# A minibinder against a Lactococcus Lrp/AsnC regulator

## The starting interface

The starting design is a helical minibinder of 94 residues, set against a leucine-responsive regulatory protein of the Lrp/AsnC family from Lactococcus. All structures and binding effects described here, however plausible, are computed and not measured.

Target sequence: MNLDNIDIKILNILQRNSREPLKSIAQQCFISAPSASSRIQKLEKEIIKNYRLVINYEKLGYQIKAFINVSLKSDNKNEFINLVRRIPNVLEVDNITGNYDFILKVLFKDVHELETFLIKLKRFGQTNTNIVFTTQVENRGMIHDETHFEN

Starting binder sequence: MSEEEEVRRLKRELRALLRSLRRLEKSIDRAEKGKERIGQSIKNALNQIFEQLVDVRERFSEHVKSDDDKKELKRIMEVVRRAIKELHRRIKGR

Predicted structure:
């Protein structure tokens, strides 16, 4: 996969606004619209996994964000993964190093829902929960240095 | 341990959580009056109270069978839960 500085510039434009019009992308990159379209199709095939919304969940009533560390006490990893996969409030699950096996990022409407979820998890092992008060940097795409690529 | 002893223990623990929440509320009130940021120790204390509530709720589910005791404990737990929600909201807005 050979990306040049124009490909990287296109990625950065799309990271800021995935709905950026093709003509605007072409103008910003100083290329034709067909050339921009061809480059975007290549990126969508090989680099861009998908386009997803970043939703303001607080405005939808989701006031409780937390990280949950889980240490599994037995051979129940598959059952654990199947459970957390089915619960849409679980935004991310990562197998990690250190004192715990997994870390979960979760989002609930209230304290009672978080309690209910934690009680379900406790049958799998020990948990440690950290309630989020402020998200200082929201989930975002990385902006790449456009000047370091050559071909 | 008898169910009656466990119910008394759970009630005592819930009342202790309420006292801890009142102390945190006063600390938040003082910080707001002084236009100060809410310190990490206050945030950690609220998180610890939440984890203790989860423990109480789990033991309640396992050990309490009397309908009257269930109703009383659920009422107290809801008071604790609402206080946690309110203090979380106040800290989050600072």
């Amino acid at each position: 996969m050979n990306l040049d500085n124009i490909d990287i510039k296109i990625l950065n434009i799309l990271q800021r606004n995935s709905r950026e019009p093709l003509k605007s992308i072409a103008q910003q990159c100083f290329i034709s619209a067909p050339s921009a379209s061809s480059r975007i199709q290549k990126l969508e095939k090989e680099i861009i996994k998908n386009y997803r919304l970043v939703i303001n969940y607080e405005k939808l009533g989701y006031q409780i964000k937390a990280f949950i560390n889980v240490s599994l006490k037995s051979d129940n990893k598959n059952e654990f993964i199947n459970l957390v996969r089915r619960i849409p409030n679980v935004l991310e699950v990562d197998n990690i190093t250190g004192n715990y096996d997994f870390i979960l990022k979760v989002l609930f409407k209230d304290v009672h829902e978080l309690e209910t979820f934690l009680i379900k998890l406790k049958r799998f092992g020990q948990t440690n929960t950290n309630i989020v008060f402020t998200t200082q940097v929201e989930n975002r795409g990385m902006i790449h240095d456009e000047t370091h690529f050559e071909n | 341990m008898s169910e009656e002893e466990e119910v008394r223990r759970l009630k005592r623990e819930l009342r202790a959580l309420l006292r801890s929440l009142r102390r945190l509320e006063k600390s938040i009130d003082r910080a707001e009056k002084g236009k100060e940021r809410i310190g990490q120790s206050i945030k950690n204390a609220l998180n610890q109270i939440f984890e203790q509530l989860v423990d109480v709720r789990e033991r309640f589910s396992e050990h309490v069978k009397s309908d009257d005791d269930k109703k009383e404990l659920k009422r107290i737990m809801e008071v604790v839960r609402r206080a946690i929600k309110e203090l979380h909201r106040r800290i989050k807005g600072r």

The binder meets the target with its second and third helices. On helix 2, F50 lies against target V111, L114, E115, L118, T129 and I131. Nearby, N47 and E51 hydrogen-bond to the backbone of the target strand carrying T129 and I131. Binder K43, L46, H88 and I91 gather around target F133, while R57 and R81 form salt bridges with target E115.

Swaps always refer to the binder, and residues numbered above 94 always belong to the target. Both chains have an E58, so the target's is labelled as such.

## The target's strand and helix

The N47L+E58Y variant has lower predicted affinity than the starting design. L47 touches target I131 but cannot make the asparagine's hydrogen bonds to the strand backbone, and binder L46 and F50 also lose contacts. Y58 rests on target I119 and K122, which the glutamate only grazed. With changes at both sites, neither swap can yet be judged separately.

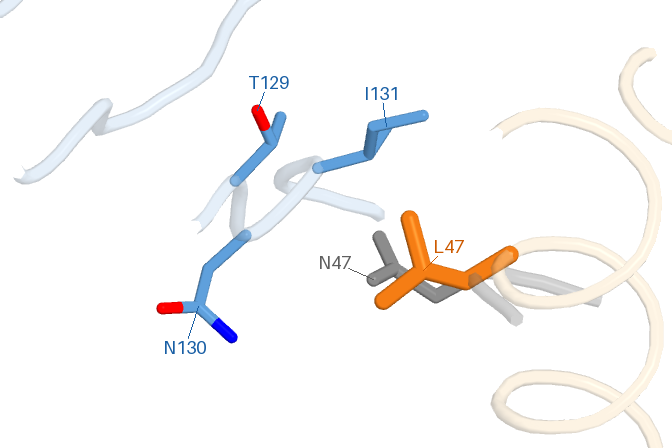
The N47L swap beside target T129, N130 and I131, with the old side chain in gray, the new one in orange and target residues in blue. The close-ups each come from a single predicted structure, whose polar contacts are dashed; some don't hold up in repeat predictions, and the text doesn't count them.

For the M77H+R81M+R82A variant, predicted affinity improves. H77 hydrogen-bonds to target E115, where the methionine had no steady contact. M81 keeps the arginine's packing against target V111, H112 and E115 but gives up its salt bridge, as does binder R57. Position 82 stays out of contact, while binder I84 and K85 gain contacts with target V111 and D110, respectively. A plausible reading is that methionine suits the partly nonpolar surface while histidine supplies a polar partner for E115, though no swap is isolated. All three are carried forward.

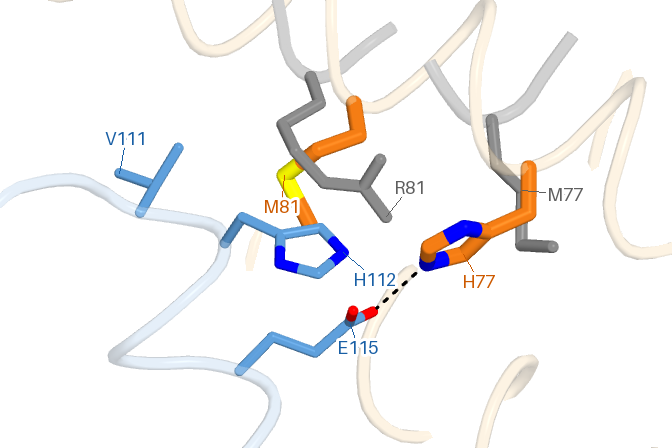
The R81M and M77H swaps with target V111, H112 and E115.

With K43G+K85R, the binder is expected to hold the target more loosely than the best design so far. Glycine removes the side chain that lay against target F133, and binder L46 loses that ring too. R85 keeps the lysine's charge but only brushes target D110 and V111, without the salt bridge to D110. Either loss could matter, as could glycine's tendency to destabilize a helix.

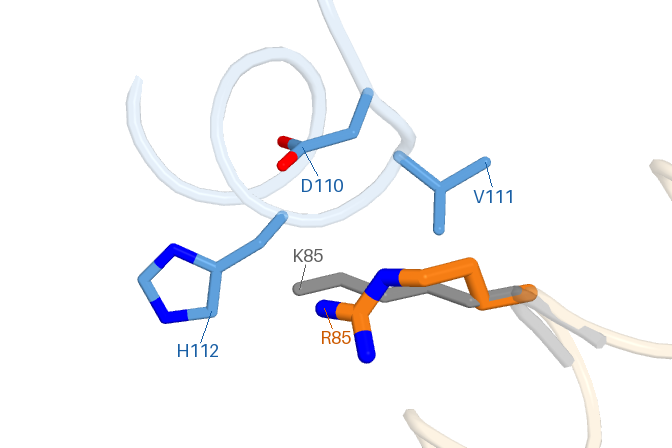
The K85R swap near target D110, V111 and H112.

K33R leaves predicted binding about level with the best design so far. Position 33 lies on helix 1, where neither lysine nor arginine makes steady contact with the target. Binder K85 loses some packing against target D110, at no evident cost. The swap is not kept.

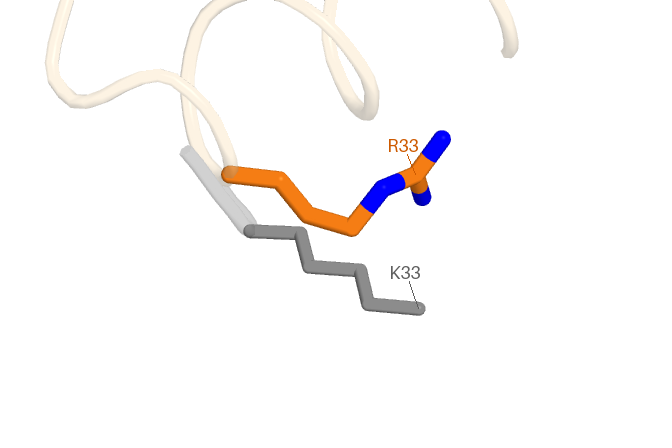
The K33R swap, with no target residue close enough to be drawn.

## Along helix 2

The N47F swap diminishes predicted affinity. The ring reaches target V111, I131 and F133 but cannot hydrogen-bond to the backbone of T129 and I131. Its neighbours also give ground: binder L46 loses target F133, F50 loses I131, and E51 loses its packing on T129. The bulky group seems to win its contacts at their expense.

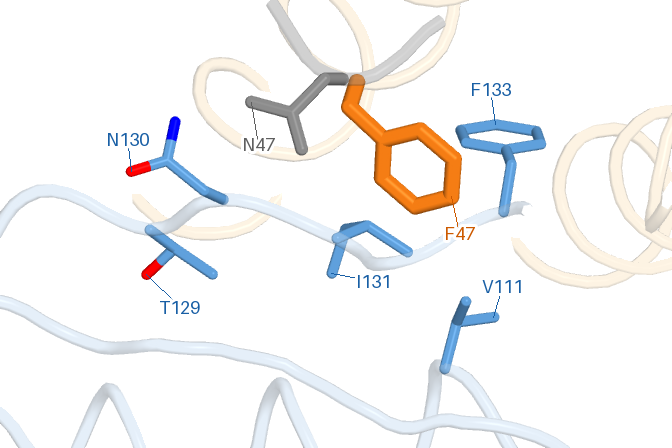
The N47F swap among target V111, T129, N130, I131 and F133.

For N47L alone, computed affinity declines. Leucine lies against target T129 and I131 in place of the asparagine's hydrogen bonds. Binder F50 again loses I131, and E51 loses its hold on T129. Together with N47F, this suggests that a sizeable nonpolar group fits poorly beside the strand's polar backbone. It also shows that N47L could account for the earlier decline of N47L+E58Y.

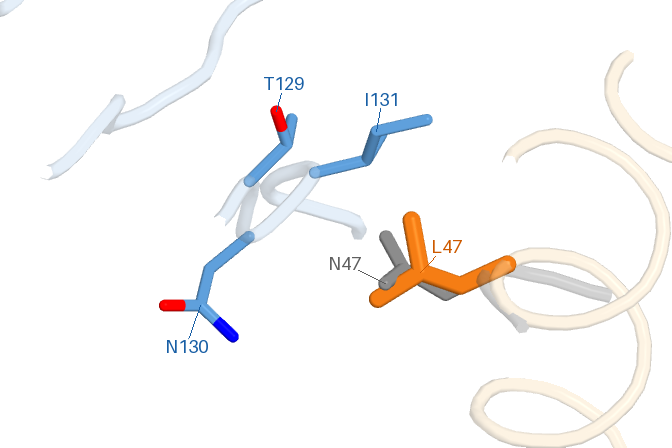
The N47L swap against target T129, N130 and I131.

The R57N+E58D variant is predicted to bind much like the best design so far. N57 retains the arginine's packing against target E115 and I119 and adds a hydrogen bond to E115. D58 touches target K122, as the glutamate did. Shorter polar side chains apparently suffice here, but neither is adopted.

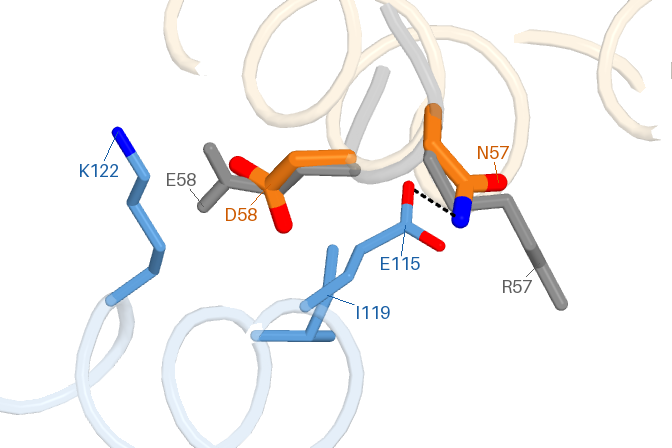
The R57N and E58D swaps with target E115, I119 and K122.

With F50W+E58M, modelled binding deteriorates. Tryptophan keeps the phenylalanine's partners and adds target T129, while M58 adds target I119 to its contact with K122. Elsewhere, binder V54 loses target E115, R57 loses I119 and I84 loses V111. The larger ring may push the surrounding surfaces apart, although the methionine's share is unknown.

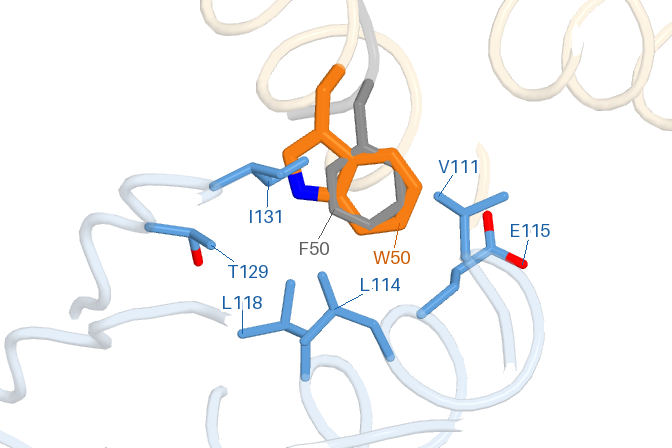
The F50W swap among target V111, L114, E115, L118, T129 and I131.

Predicted affinity falls sharply for K43L+F50H. The complex has no reliable modelled arrangement, so the new contacts cannot be described. Previously, K43 lay against target F133, and F50 occupied a largely hydrophobic patch including target V111, L114, L118 and I131. Burying a smaller, polar histidine there is a likely liability, but K43L may contribute.

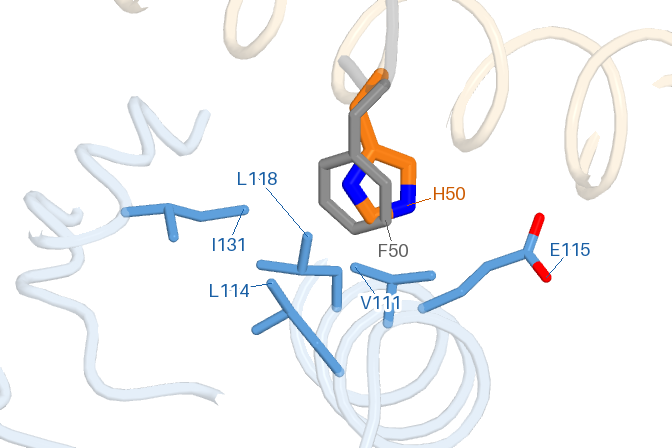
The F50H swap with target V111, L114, E115, L118 and I131.

For the E51Y variant, predicted affinity drops steeply. Tyrosine still touches target T129, but the hydrogen bond to that residue's backbone gives way to bonds with T127. Binder E58 also gains a salt bridge with target K122. These contacts do not explain so large a decline, though the ring may be too bulky for the edge of the strand.

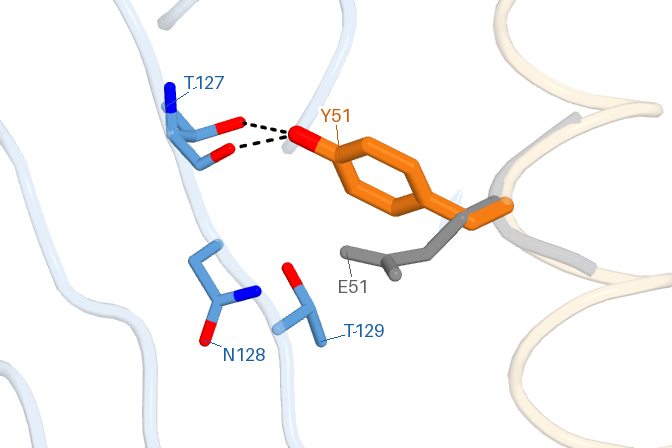
The E51Y swap beside target T127, N128 and T129.

## Around target I131 and F133

With L46F+S61E, the binder is predicted to hold the target more tightly. Where leucine touched only target F133, phenylalanine spans I131 and F133, a nonpolar surface well suited to an aromatic ring. Binder R57 regains its salt bridge with target E115, and H88 adds contact with target Q63. Position 61 has no steady contact before or after, so F46 is the likelier cause, but an indirect effect of E61 remains possible. Both swaps join the best design so far.

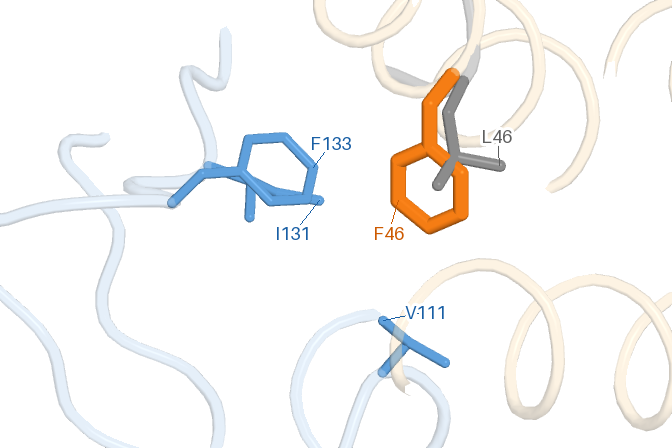
The L46F swap near target V111, I131 and F133.

Modelled binding holds steady with E51S. Serine barely reaches target T129 and lacks the glutamate's hydrogen bond to its backbone, while binder V54 loses target K122. That hydrogen bond therefore appears dispensable, which makes bulk a better explanation for the E51Y result. Glutamate stays in place.

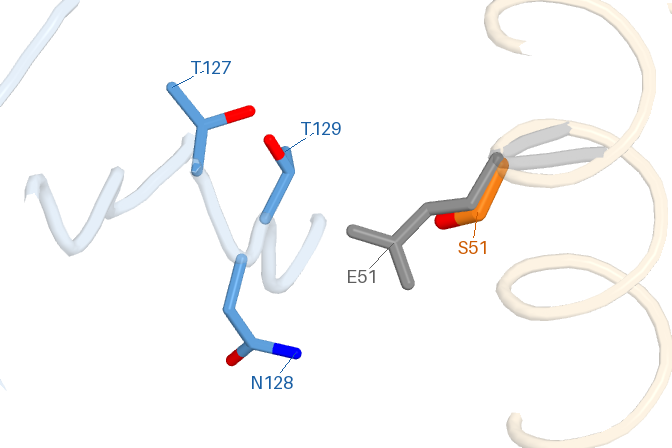
The E51S swap beside target T127, N128 and T129.

The F46V+F50I variant has far lower predicted affinity. V46 loses target F133 and only grazes I131. I50 keeps I131 but no longer reaches target V111, L114, E115 or L118. Binder N47 and E51 lose backbone hydrogen bonds, and new contacts from I38, N47 and L53 do not compensate. Both replacements are hydrophobic, so the problem is probably size and shape: short, branched side chains cannot cover what the rings did.

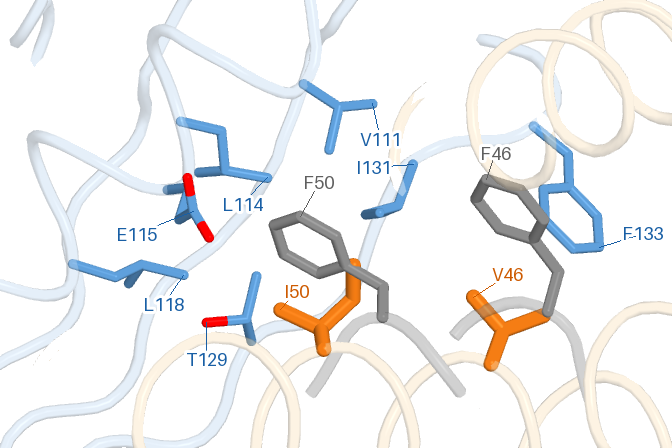
The F50I and F46V swaps with target V111, L114, E115, L118, T129, I131 and F133.

For I91Y, computed affinity declines. Tyrosine meets target F133 just as isoleucine did, but binder K43 loses F133, F46 loses I131, and N47 loses its hydrogen bond to the I131 backbone. The larger side chain seems to crowd a site that several binder residues share.

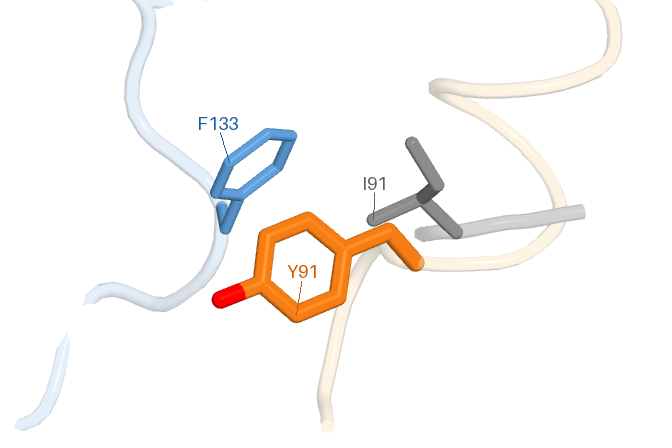
The I91Y swap against target F133.

The H88F variant is expected to bind about as tightly as the best design so far. Phenylalanine lies against target Q63, I64 and F133, as histidine did. Either ring appears to fill this space, with little dependence on histidine's polar atoms. H88 is retained.

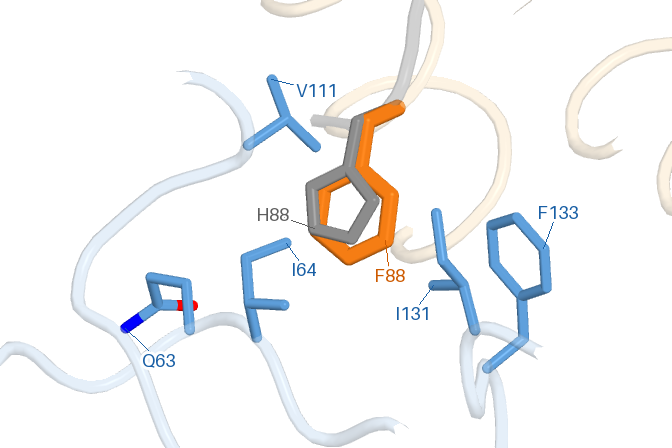
The H88F swap among target Q63, I64, V111, I131 and F133.

## The edges of the interface

E58Y on its own improves predicted binding. The binder's glutamate touched target K122, whereas tyrosine covers both I119 and K122. Its flat ring plausibly suits the isoleucine and the hydrocarbon stem of the lysine. The same swap appeared in the weaker-predicted N47L+E58Y variant, where N47L may have masked a benefit, although the rest of the binder has also changed since. Y58 is carried forward.

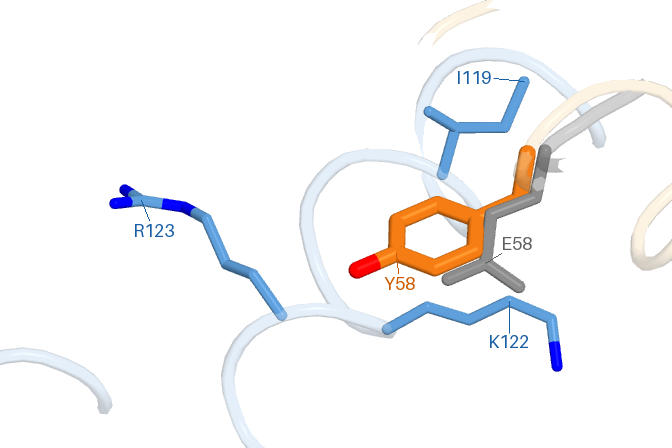
The E58Y swap near target I119, K122 and R123.

Predicted affinity is roughly retained with N47T+E51T+K92Q. T47 touches target I131 without the asparagine's backbone hydrogen bonds, and T51 makes no steady contact. Q92 trades the lysine's salt bridge with target E58 and hydrogen bond to target Q63 for packing and a backbone hydrogen bond at F133. Those new contacts may offset the losses. Alternatively, small polar threonine may simply fit at position 47 where leucine and phenylalanine do not. None of these swaps is kept.

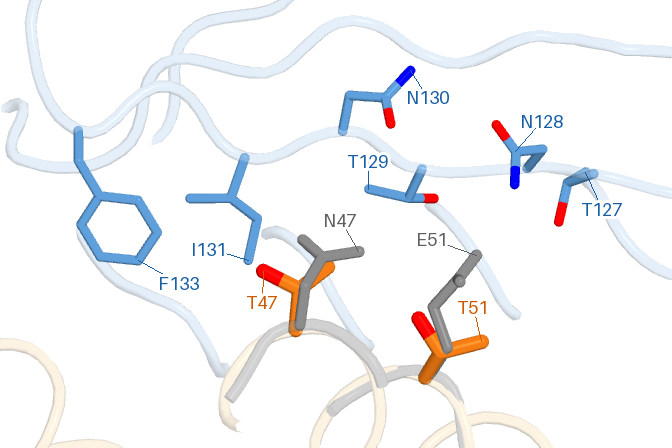
The N47T and E51T swaps along target T127, N128, T129, N130, I131 and F133.

For the F46H+Y58N variant, predicted affinity declines sharply. H46 keeps target F133 but loses I131, and N58 keeps target K122 but loses I119. Binder V54 and H88 also shed contacts, while K85 regains packing against target D110. Each swap puts a smaller, more polar group in place of a ring that covered an isoleucine. Both probably hurt, but their shares cannot be separated.

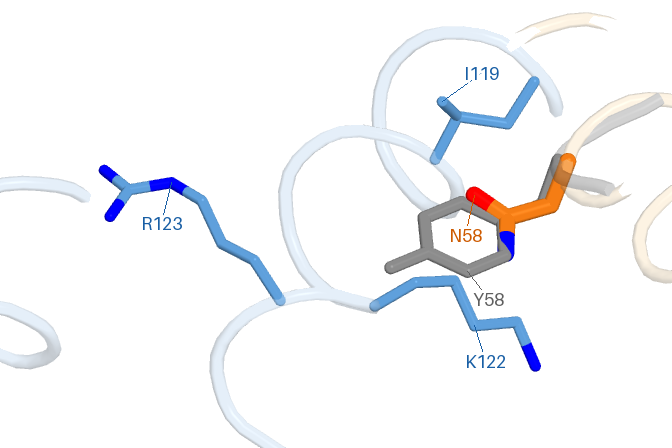
The Y58N swap near target I119, K122 and R123.

## What the target favors

The best design overall carries L46F+E58Y+S61E+M77H+R81M+R82A. It is predicted to bind far better than the starting design, and its interface is modelled with confidence.

Final binder sequence: MSEEEEVRRLKRELRALLRSLRRLEKSIDRAEKGKERIGQSIKNAFNQIFEQLVDVRYRFEEHVKSDDDKKELKRIHEVVMAAIKELHRRIKGR

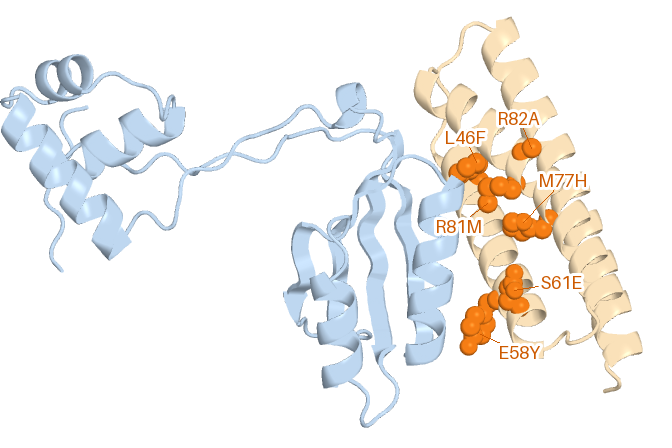
The final complex, with the target in pale blue, the binder in pale orange and side chains that differ from the start as orange spheres.

The predictions favor aromatic rings on helix 2 over the target's nonpolar surfaces. Binder F50 sits on the patch formed by target V111, L114, L118 and I131, F46 spans I131 and F133, and Y58 covers I119 and K122. Only the benefit of Y58 is shown by a single swap. Still, every variant that replaces F46 or F50 fares worse, whether the substitute is smaller, more polar or, at position 50, larger.

Beside the target strand, the predictions favor modest polar side chains: asparagine or possibly threonine at binder position 47, and glutamate, serine or possibly threonine at 51. On helix 3, they favor the combination of H77 as a polar partner for target E115 and M81 against V111 and H112. Position 88 accepts histidine or phenylalanine, and the lysines at 43 and 85 are best kept, since changing them together lowers predicted affinity.

The swaps to avoid are leucine or phenylalanine at binder position 47 and tyrosine at 51 or 91. In these models, a larger side chain tends to help where it covers nonpolar target surface while leaving its neighbours' contacts intact.